# Point mutations in a nanobody designed against Clp protease subunit 2

The target was ATP-dependent Clp protease proteolytic subunit 2 from *Borreliella burgdorferi*.

Target sequence: MTGKEDNDACVLHDKSLKLVLKSRSIVIAGEITKDVSRLFQEKILLLEALDFKKPIFVYIDSEGGDIDAGFAIFNMIRFVKPKVFTVGVGLVASAAALIFLAAKLENRFSLPFARYLLHQPLSGFKGVATDIEIYTNELNKVKKELNNIISKETGQKISKIEKDTDRDFWLDSSAAKKYGLVFEVVETKYQLEEFISA

Starting nanobody, numbered sequentially along the chain: QVQLQESGGGLVQAGGSLRLSCAASAAISSFLLMGWYRQAPGKERAAAAAALRDGWTEAADSVKGRFTISRDNAKNTVYLQMNSLKPEDTAVYYCAAYSTSGGFKQYWGQGTQVTVSS

This is the structural model for those sequences.
Amino acid sequence: MTGKEDNDACVLHDKSLKLVLKSRSIVIAGEITKDVSRLFQEKILLLEALDFKKPIFVYIDSEGGDIDAGFAIFNMIRFVKPKVFTVGVGLVASAAALIFLAAKLENRFSLPFARYLLHQPLSGFKGVATDIEIYTNELNKVKKELNNIISKETGQKISKIEKDTDRDFWLDSSAAKKYGLVFEVVETKYQLEEFISA
Amino acid sequence: QVQLQESGGGLVQAGGSLRLSCAASAAISSFLLMGWYRQAPGKERAAAAAALRDGWTEAADSVKGRFTISRDNAKNTVYLQMNSLKPEDTAVYYCAAYSTSGGFKQYWGQGTQVTVSS
Repeated sequence: MTGKEDNDACVLHDKSLKLVLKSRSIVIAGEITKDVSRLFQEKILLLEALDFKKPIFVYIDSEGGDIDAGFAIFNMIRFVKPKVFTVGVGLVASAAALIFLAAKLENRFSLPFARYLLHQPLSGFKGVATDIEIYTNELNKVKKELNNIISKETGQKISKIEKDTDRDFWLDSSAAKKYGLVFEVVETKYQLEEFISA
Repeated sequence: QVQLQESGGGLVQAGGSLRLSCAASAAISSFLLMGWYRQAPGKERAAAAAALRDGWTEAADSVKGRFTISRDNAKNTVYLQMNSLKPEDTAVYYCAAYSTSGGFKQYWGQGTQVTVSS
């Protein structure tokens, strides 16, 4: 069967792979899908294999998507040995905001015109009526986990997070800094590099 | 079930050369990345050199210009040519291979000792 070779070939046919490996930078753009998550996991593991001490950069411009794919990326960022910086570039929404929060505060940066959206996960349910109850309970657990992560990583009280995420809650880069999402707003790569060289 | 076997280690005087070999039980063209890693006593294991399947290579800053990774697909063997050896190059050298066939999989050899005497 060619399925194994197809997966391996997909990573090698990613023409940005050599640039990713050389720059140690991964871009998350557009919808977060299971395929995006798989490619991210392969890239970050290769970066670790090449050098487990030099930092890795994750640039985020995404509306979010599959929450399980988002958690997989979040977990991998925290799992690998190299320090990982997350940088908000454009839109950082929903599951993408979760991924952004995988880095510690001092490792979270924003470009000036990035925008941040916190809101609750929404789910379309597929299945029979008893499956609806099971999935509703699981969705509530995921919502609680997300709110706990946001509270812990921003320092905001859980009750405030629950209120803010009840509906769409938009922050520009300066507001995101004040909220505790973003450590610092940087305009150039030189500025970012000055923070990480300390 | 991939097996990697290193050879070519040993004792060498500073300034000398060694060539390490890593024989694989499967076609090395099937691996996305192959590399050489080293661990000195009391230190963490660190990458020395790595090669993608398509021939792209990278060496760590501490060995760049002295160590060269290469592959021989016909022999299923990856080499590390080590020149201008220094005592700080003393370590156990491990071959590693990375595949995405059947999920991401990492394979390690058992290691070969390189000792560089002053």

All structures and binding changes came from a model's prediction of each variant's interface, not from measurement.

## The CDR loops and their target neighbours

The S101Q mutation replaced a CDR3 serine that had no stable contact with the target. It was predicted to be neutral for binding, and the starting design remained the running best. Gln101 lay against target Asp8 and hydrogen-bonded to it, but such a bond may barely repay the cost of displacing water.

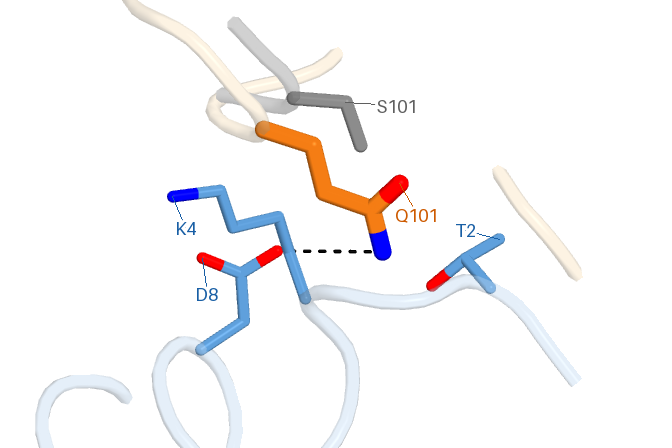
S101Q, with the old side chain in gray, the new one in orange, and target Thr2, Lys4 and Asp8 in blue. Throughout, dashed lines are the polar contacts of just the one model drawn; the discussion ignores those that don't recur across predictions.

In CDR1, L32V shortened a leucine that touched target Leu12 and Leu46. The binder bearing L32V outperformed the running best in the prediction and took its place. Val32 kept only the Leu46 contact, while binder Arg53 gained a salt bridge to target Asp14. The smaller side chain may have let the loops settle more comfortably against the target.

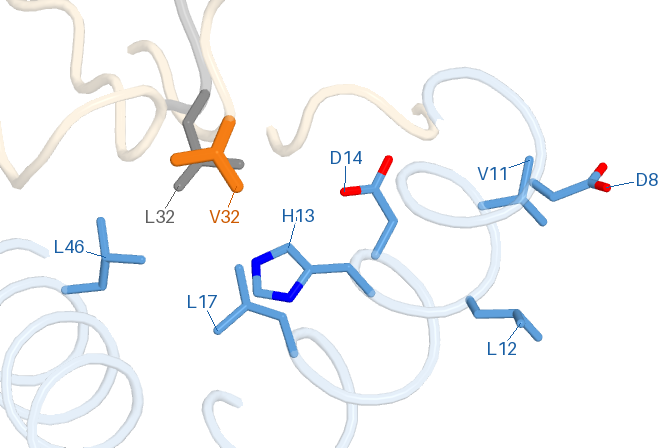
L32V, shown with target residues including Leu12, Asp14 and Leu46.

A50Y enlarged a CDR2 alanine that only grazed target Leu50. Incorporating it was not expected to alter affinity, and it was set aside. Tyr50 packed against Leu50, and binder Val32 and Leu52 reached target Leu17, but binder Ala46 lost contact with target Phe52. These changes may have offset one another.

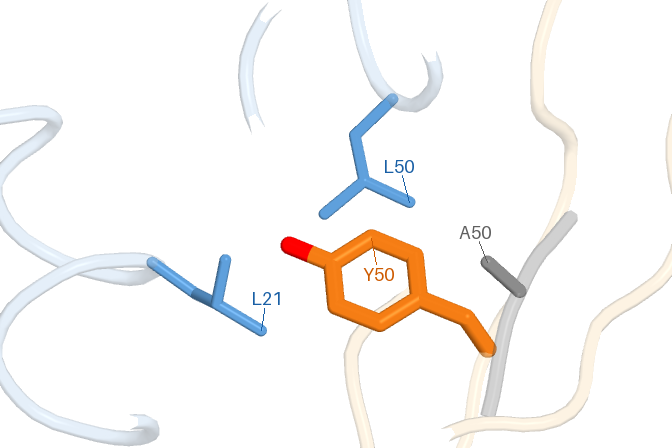
A50Y beside target Leu21 and Leu50.

## CDR3 and the helix around target Leu46

Y98V put a small, branched side chain in place of a CDR3 tyrosine that rested on target Leu46 and Ala49. With Y98V in the sequence, predicted affinity was lower, and the mutant was discarded. It could not be placed reliably on the target, so its contacts were unknown. Valine was probably too short to cover the surface occupied by the ring.

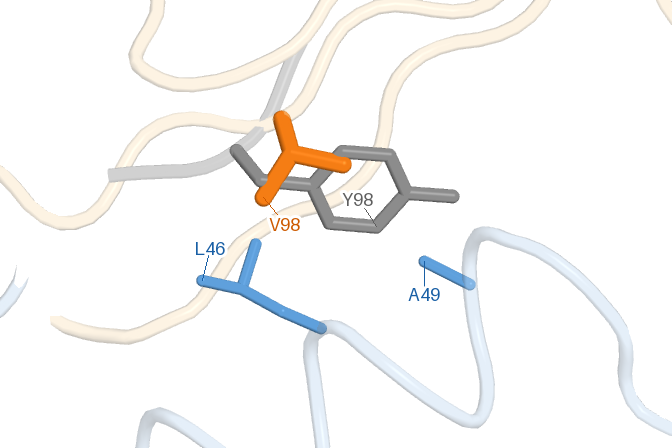
Y98V, shown with target Leu46 and Ala49.

Y98F removed only the hydroxyl from the same tyrosine over target Leu46 and Ala49. This mutant gave a predicted affinity gain and became the running best, carrying L32V with it. Phe98 preserved both contacts. Together with the valine result, this suggested that the nonpolar patch suited an aromatic ring but offered little to a hydroxyl group.

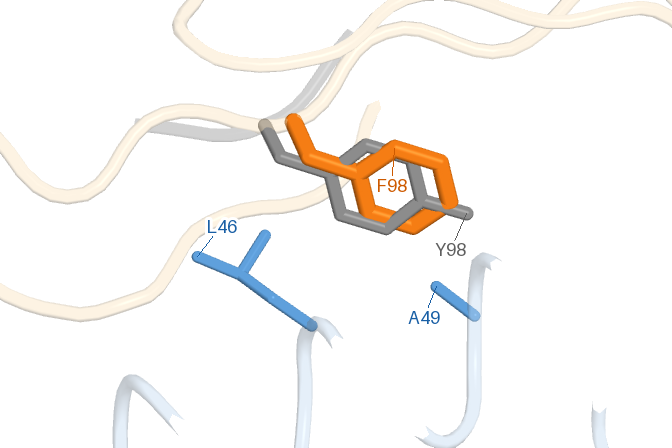
Y98F beside target Leu46 and Ala49.

T100I exchanged a CDR3 threonine lying against target Glu42 for isoleucine. The prediction was that it did essentially nothing to binding, so threonine stayed. Ile100 touched target Leu46 as well as Glu42, but the extra packing may have been balanced by placing a nonpolar group beside a carboxylate.

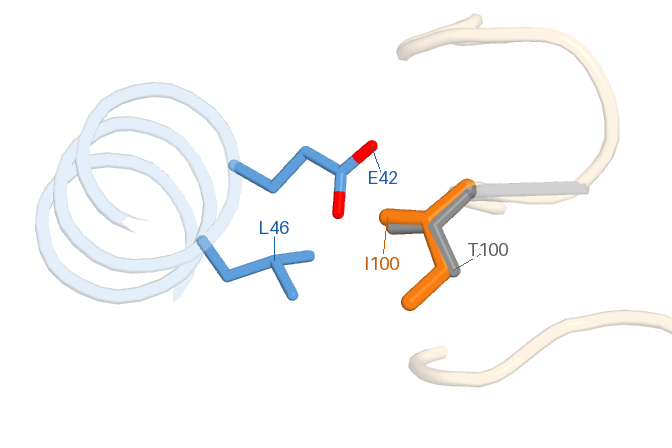
T100I with target Glu42 and Leu46.

## CDR2 near target Leu50 and Asp14

E58F replaced a CDR2 glutamate that had paired with target Lys22 in the starting design but lay against target Leu50 in the running best. The mutation was computed to be favorable for binding and was carried forward with L32V and Y98F. Phe58 also packed against Leu50, while binder Ala46 lost its contact with target Phe52. A hydrophobic ring was presumably a better partner for leucine than a charged side chain.

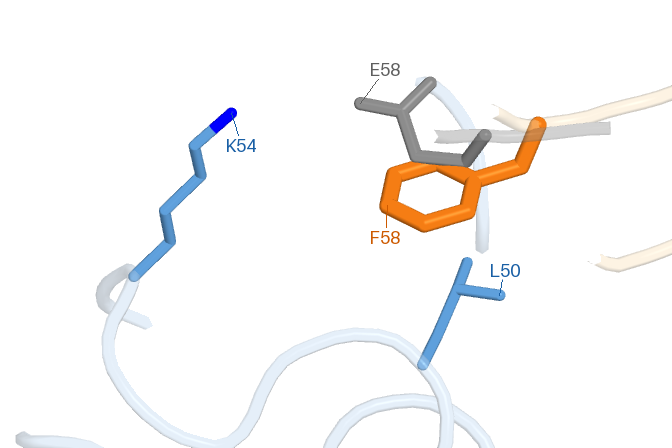
E58F, shown with target Leu50 and Lys54.

R53H altered the CDR2 arginine that formed the salt bridge with target Asp14. In the model, the binder bearing R53H performed like the running best and did not replace it. His53 merely brushed Asp14, suggesting that the salt bridge had contributed little.

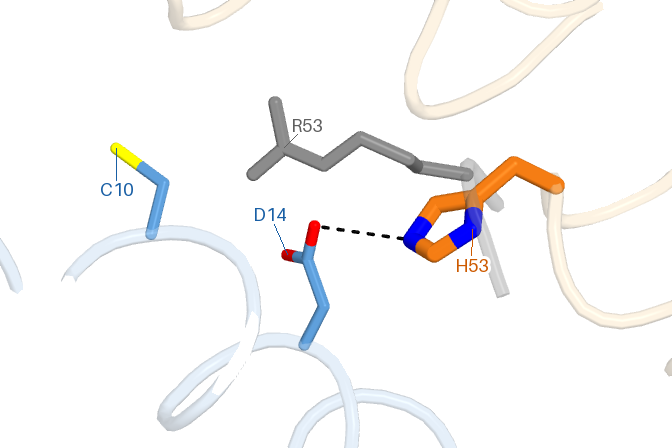
R53H with target Cys10 and Asp14.

## Side chains in CDR1 and CDR3

S30D introduced a negative charge at a CDR1 serine with no persistent target partner. Incorporating it left predicted affinity about the same, and it was not retained. Asp30 likewise made no lasting contact, probably leaving its charge in solvent.

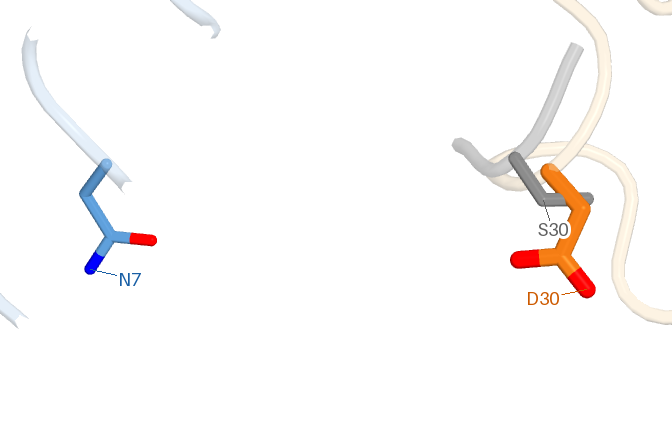
S30D, shown with target Asn7.

F104Y added a hydroxyl to the CDR3 phenylalanine that sat on target Leu45 and Leu46. Once it was in the sequence, modelled affinity was essentially unchanged, and the running best stood. Tyr104 kept both contacts, although binder Leu33 no longer packed against target Leu46. The ring common to both residues appeared to be sufficient here.

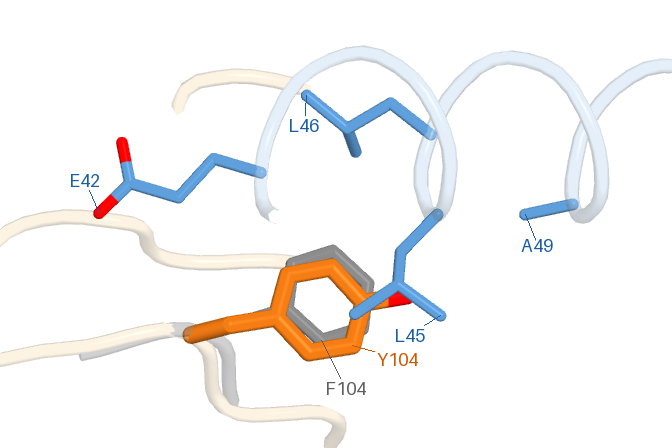
F104Y among target Glu42, Leu45, Leu46 and Ala49.

## CDR2 and CDR1 against the target helices

F58D substituted a short acidic side chain for the binder phenylalanine resting on target Leu50. The result was a predicted affinity loss, and Phe58 was kept. Asp58 scarcely reached Leu50, and the return of contact between binder Ala46 and target Phe52 did not compensate. Like glutamate, aspartate seemed poorly matched to this nonpolar spot.

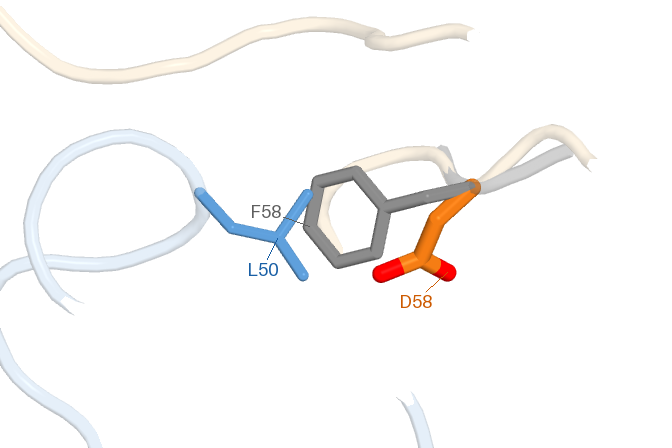
F58D beside target Leu50.

F58G removed the side chain altogether from the same position opposite target Leu50. The prediction was that it greatly reduced binding, and the mutant was dropped. Gly58 had no stable target contact, and binder Trp56 lost its packing against target Leu21 and Leu50. Phe58 may therefore have helped to position the tryptophan, and the flexibility of glycine may also have loosened the local backbone.

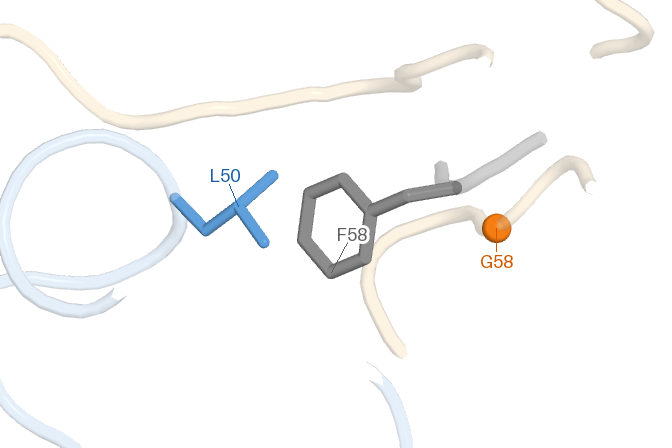
F58G, shown with target Leu50.

R53N placed a neutral amide where the binder arginine paired with target Asp14. It was predicted to be neutral for binding and was not adopted. Asn53 made no consistent contact with the target, again implying that the charge pair was dispensable.

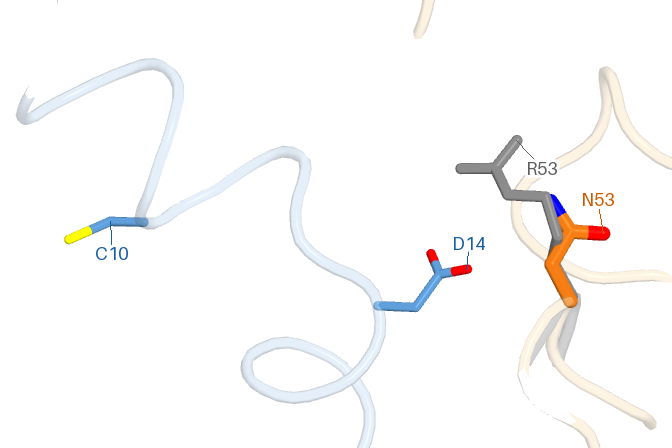
R53N with target Cys10 and Asp14.

R53A cut the same arginine, the partner of target Asp14, back to a methyl group. The binder bearing R53A was computed to perform like the running best, which kept its arginine. Ala53 made only glancing contact with target Leu12. The tolerance of histidine, asparagine and alanine suggested that little depended on this side chain, and that its salt bridge was unlikely to explain the predicted benefit of L32V.

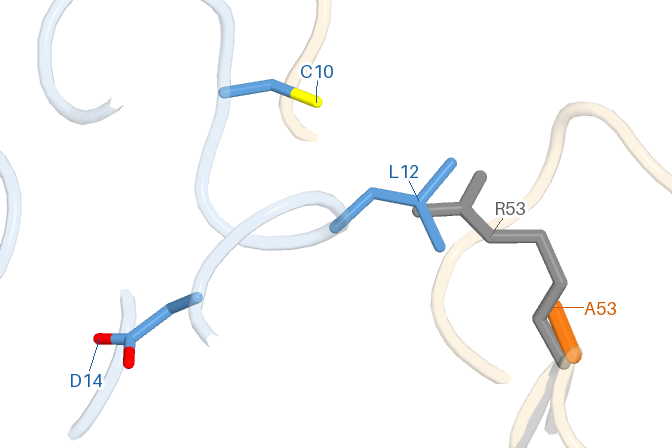
R53A, shown with target Cys10, Leu12 and Asp14.

L33P introduced proline at a CDR1 leucine that contacted target Leu46 and Leu50. Incorporating it was expected to reduce affinity sharply, and leucine was retained. Pro33 only skimmed Leu46, while binder Val32 lost target Leu46 and binder Trp56 lost target Leu50. Proline restricts the backbone and lacks an amide hydrogen, so it may have distorted this segment as well as removing hydrophobic bulk.

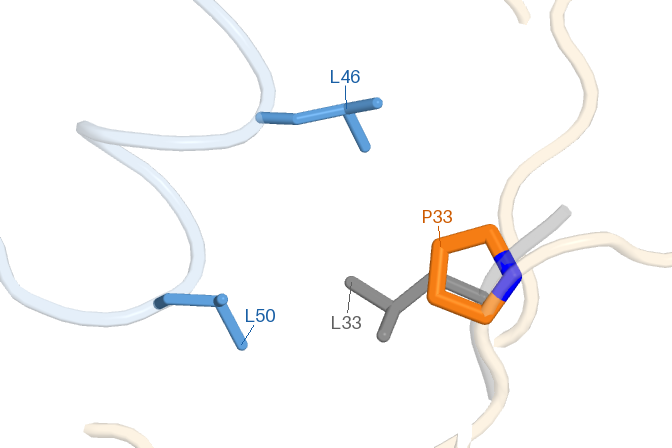
L33P beside target Leu46 and Leu50.

## The interface as a whole

The best design overall combined L32V, E58F and Y98F. Its predicted binding was far better than that of the starting nanobody, and its interface was modelled with confidence.

Final sequence: QVQLQESGGGLVQAGGSLRLSCAASAAISSFVLMGWYRQAPGKERAAAAAALRDGWTFAADSVKGRFTISRDNAKNTVYLQMNSLKPEDTAVYYCAAFSTSGGFKQYWGQGTQVTVSS

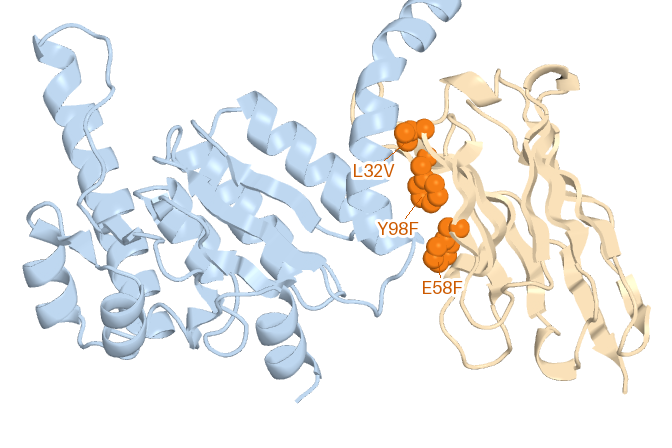
The final complex, with the target in pale blue, the binder in pale orange, and the side chains changed by L32V, E58F and Y98F as orange spheres.

The predictions favored nonpolar coverage of the target helix bearing Leu45, Leu46, Ala49 and Leu50. Binder Val32, Leu33, Phe58, Phe98 and Phe104 supplied much of it, while binder Leu52 and Trp56 extended the interface to target Lys18 and Leu21. Binder Tyr37 hydrogen-bonded to the backbone of target Ala49, and binder Glu44, Asp54 and Asp61 formed salt bridges with target Lys81, Lys18 and Lys54, respectively. Neither these polar residues nor binder Leu52 and Trp56 were tested by mutation.

Among the binder residues tried, the predictions preferred valine at position 32, leucine at 33, and phenylalanine at 58 and 98, and accepted either phenylalanine or tyrosine at 104. Substitutions at binder positions 30, 50, 53, 100 and 101 made little predicted difference, even when they added contacts. The model favored avoiding acidic residues at 58, valine at 98 and, above all, glycine at 58 or proline at 33, both of which also disrupted the packing of neighbouring residues.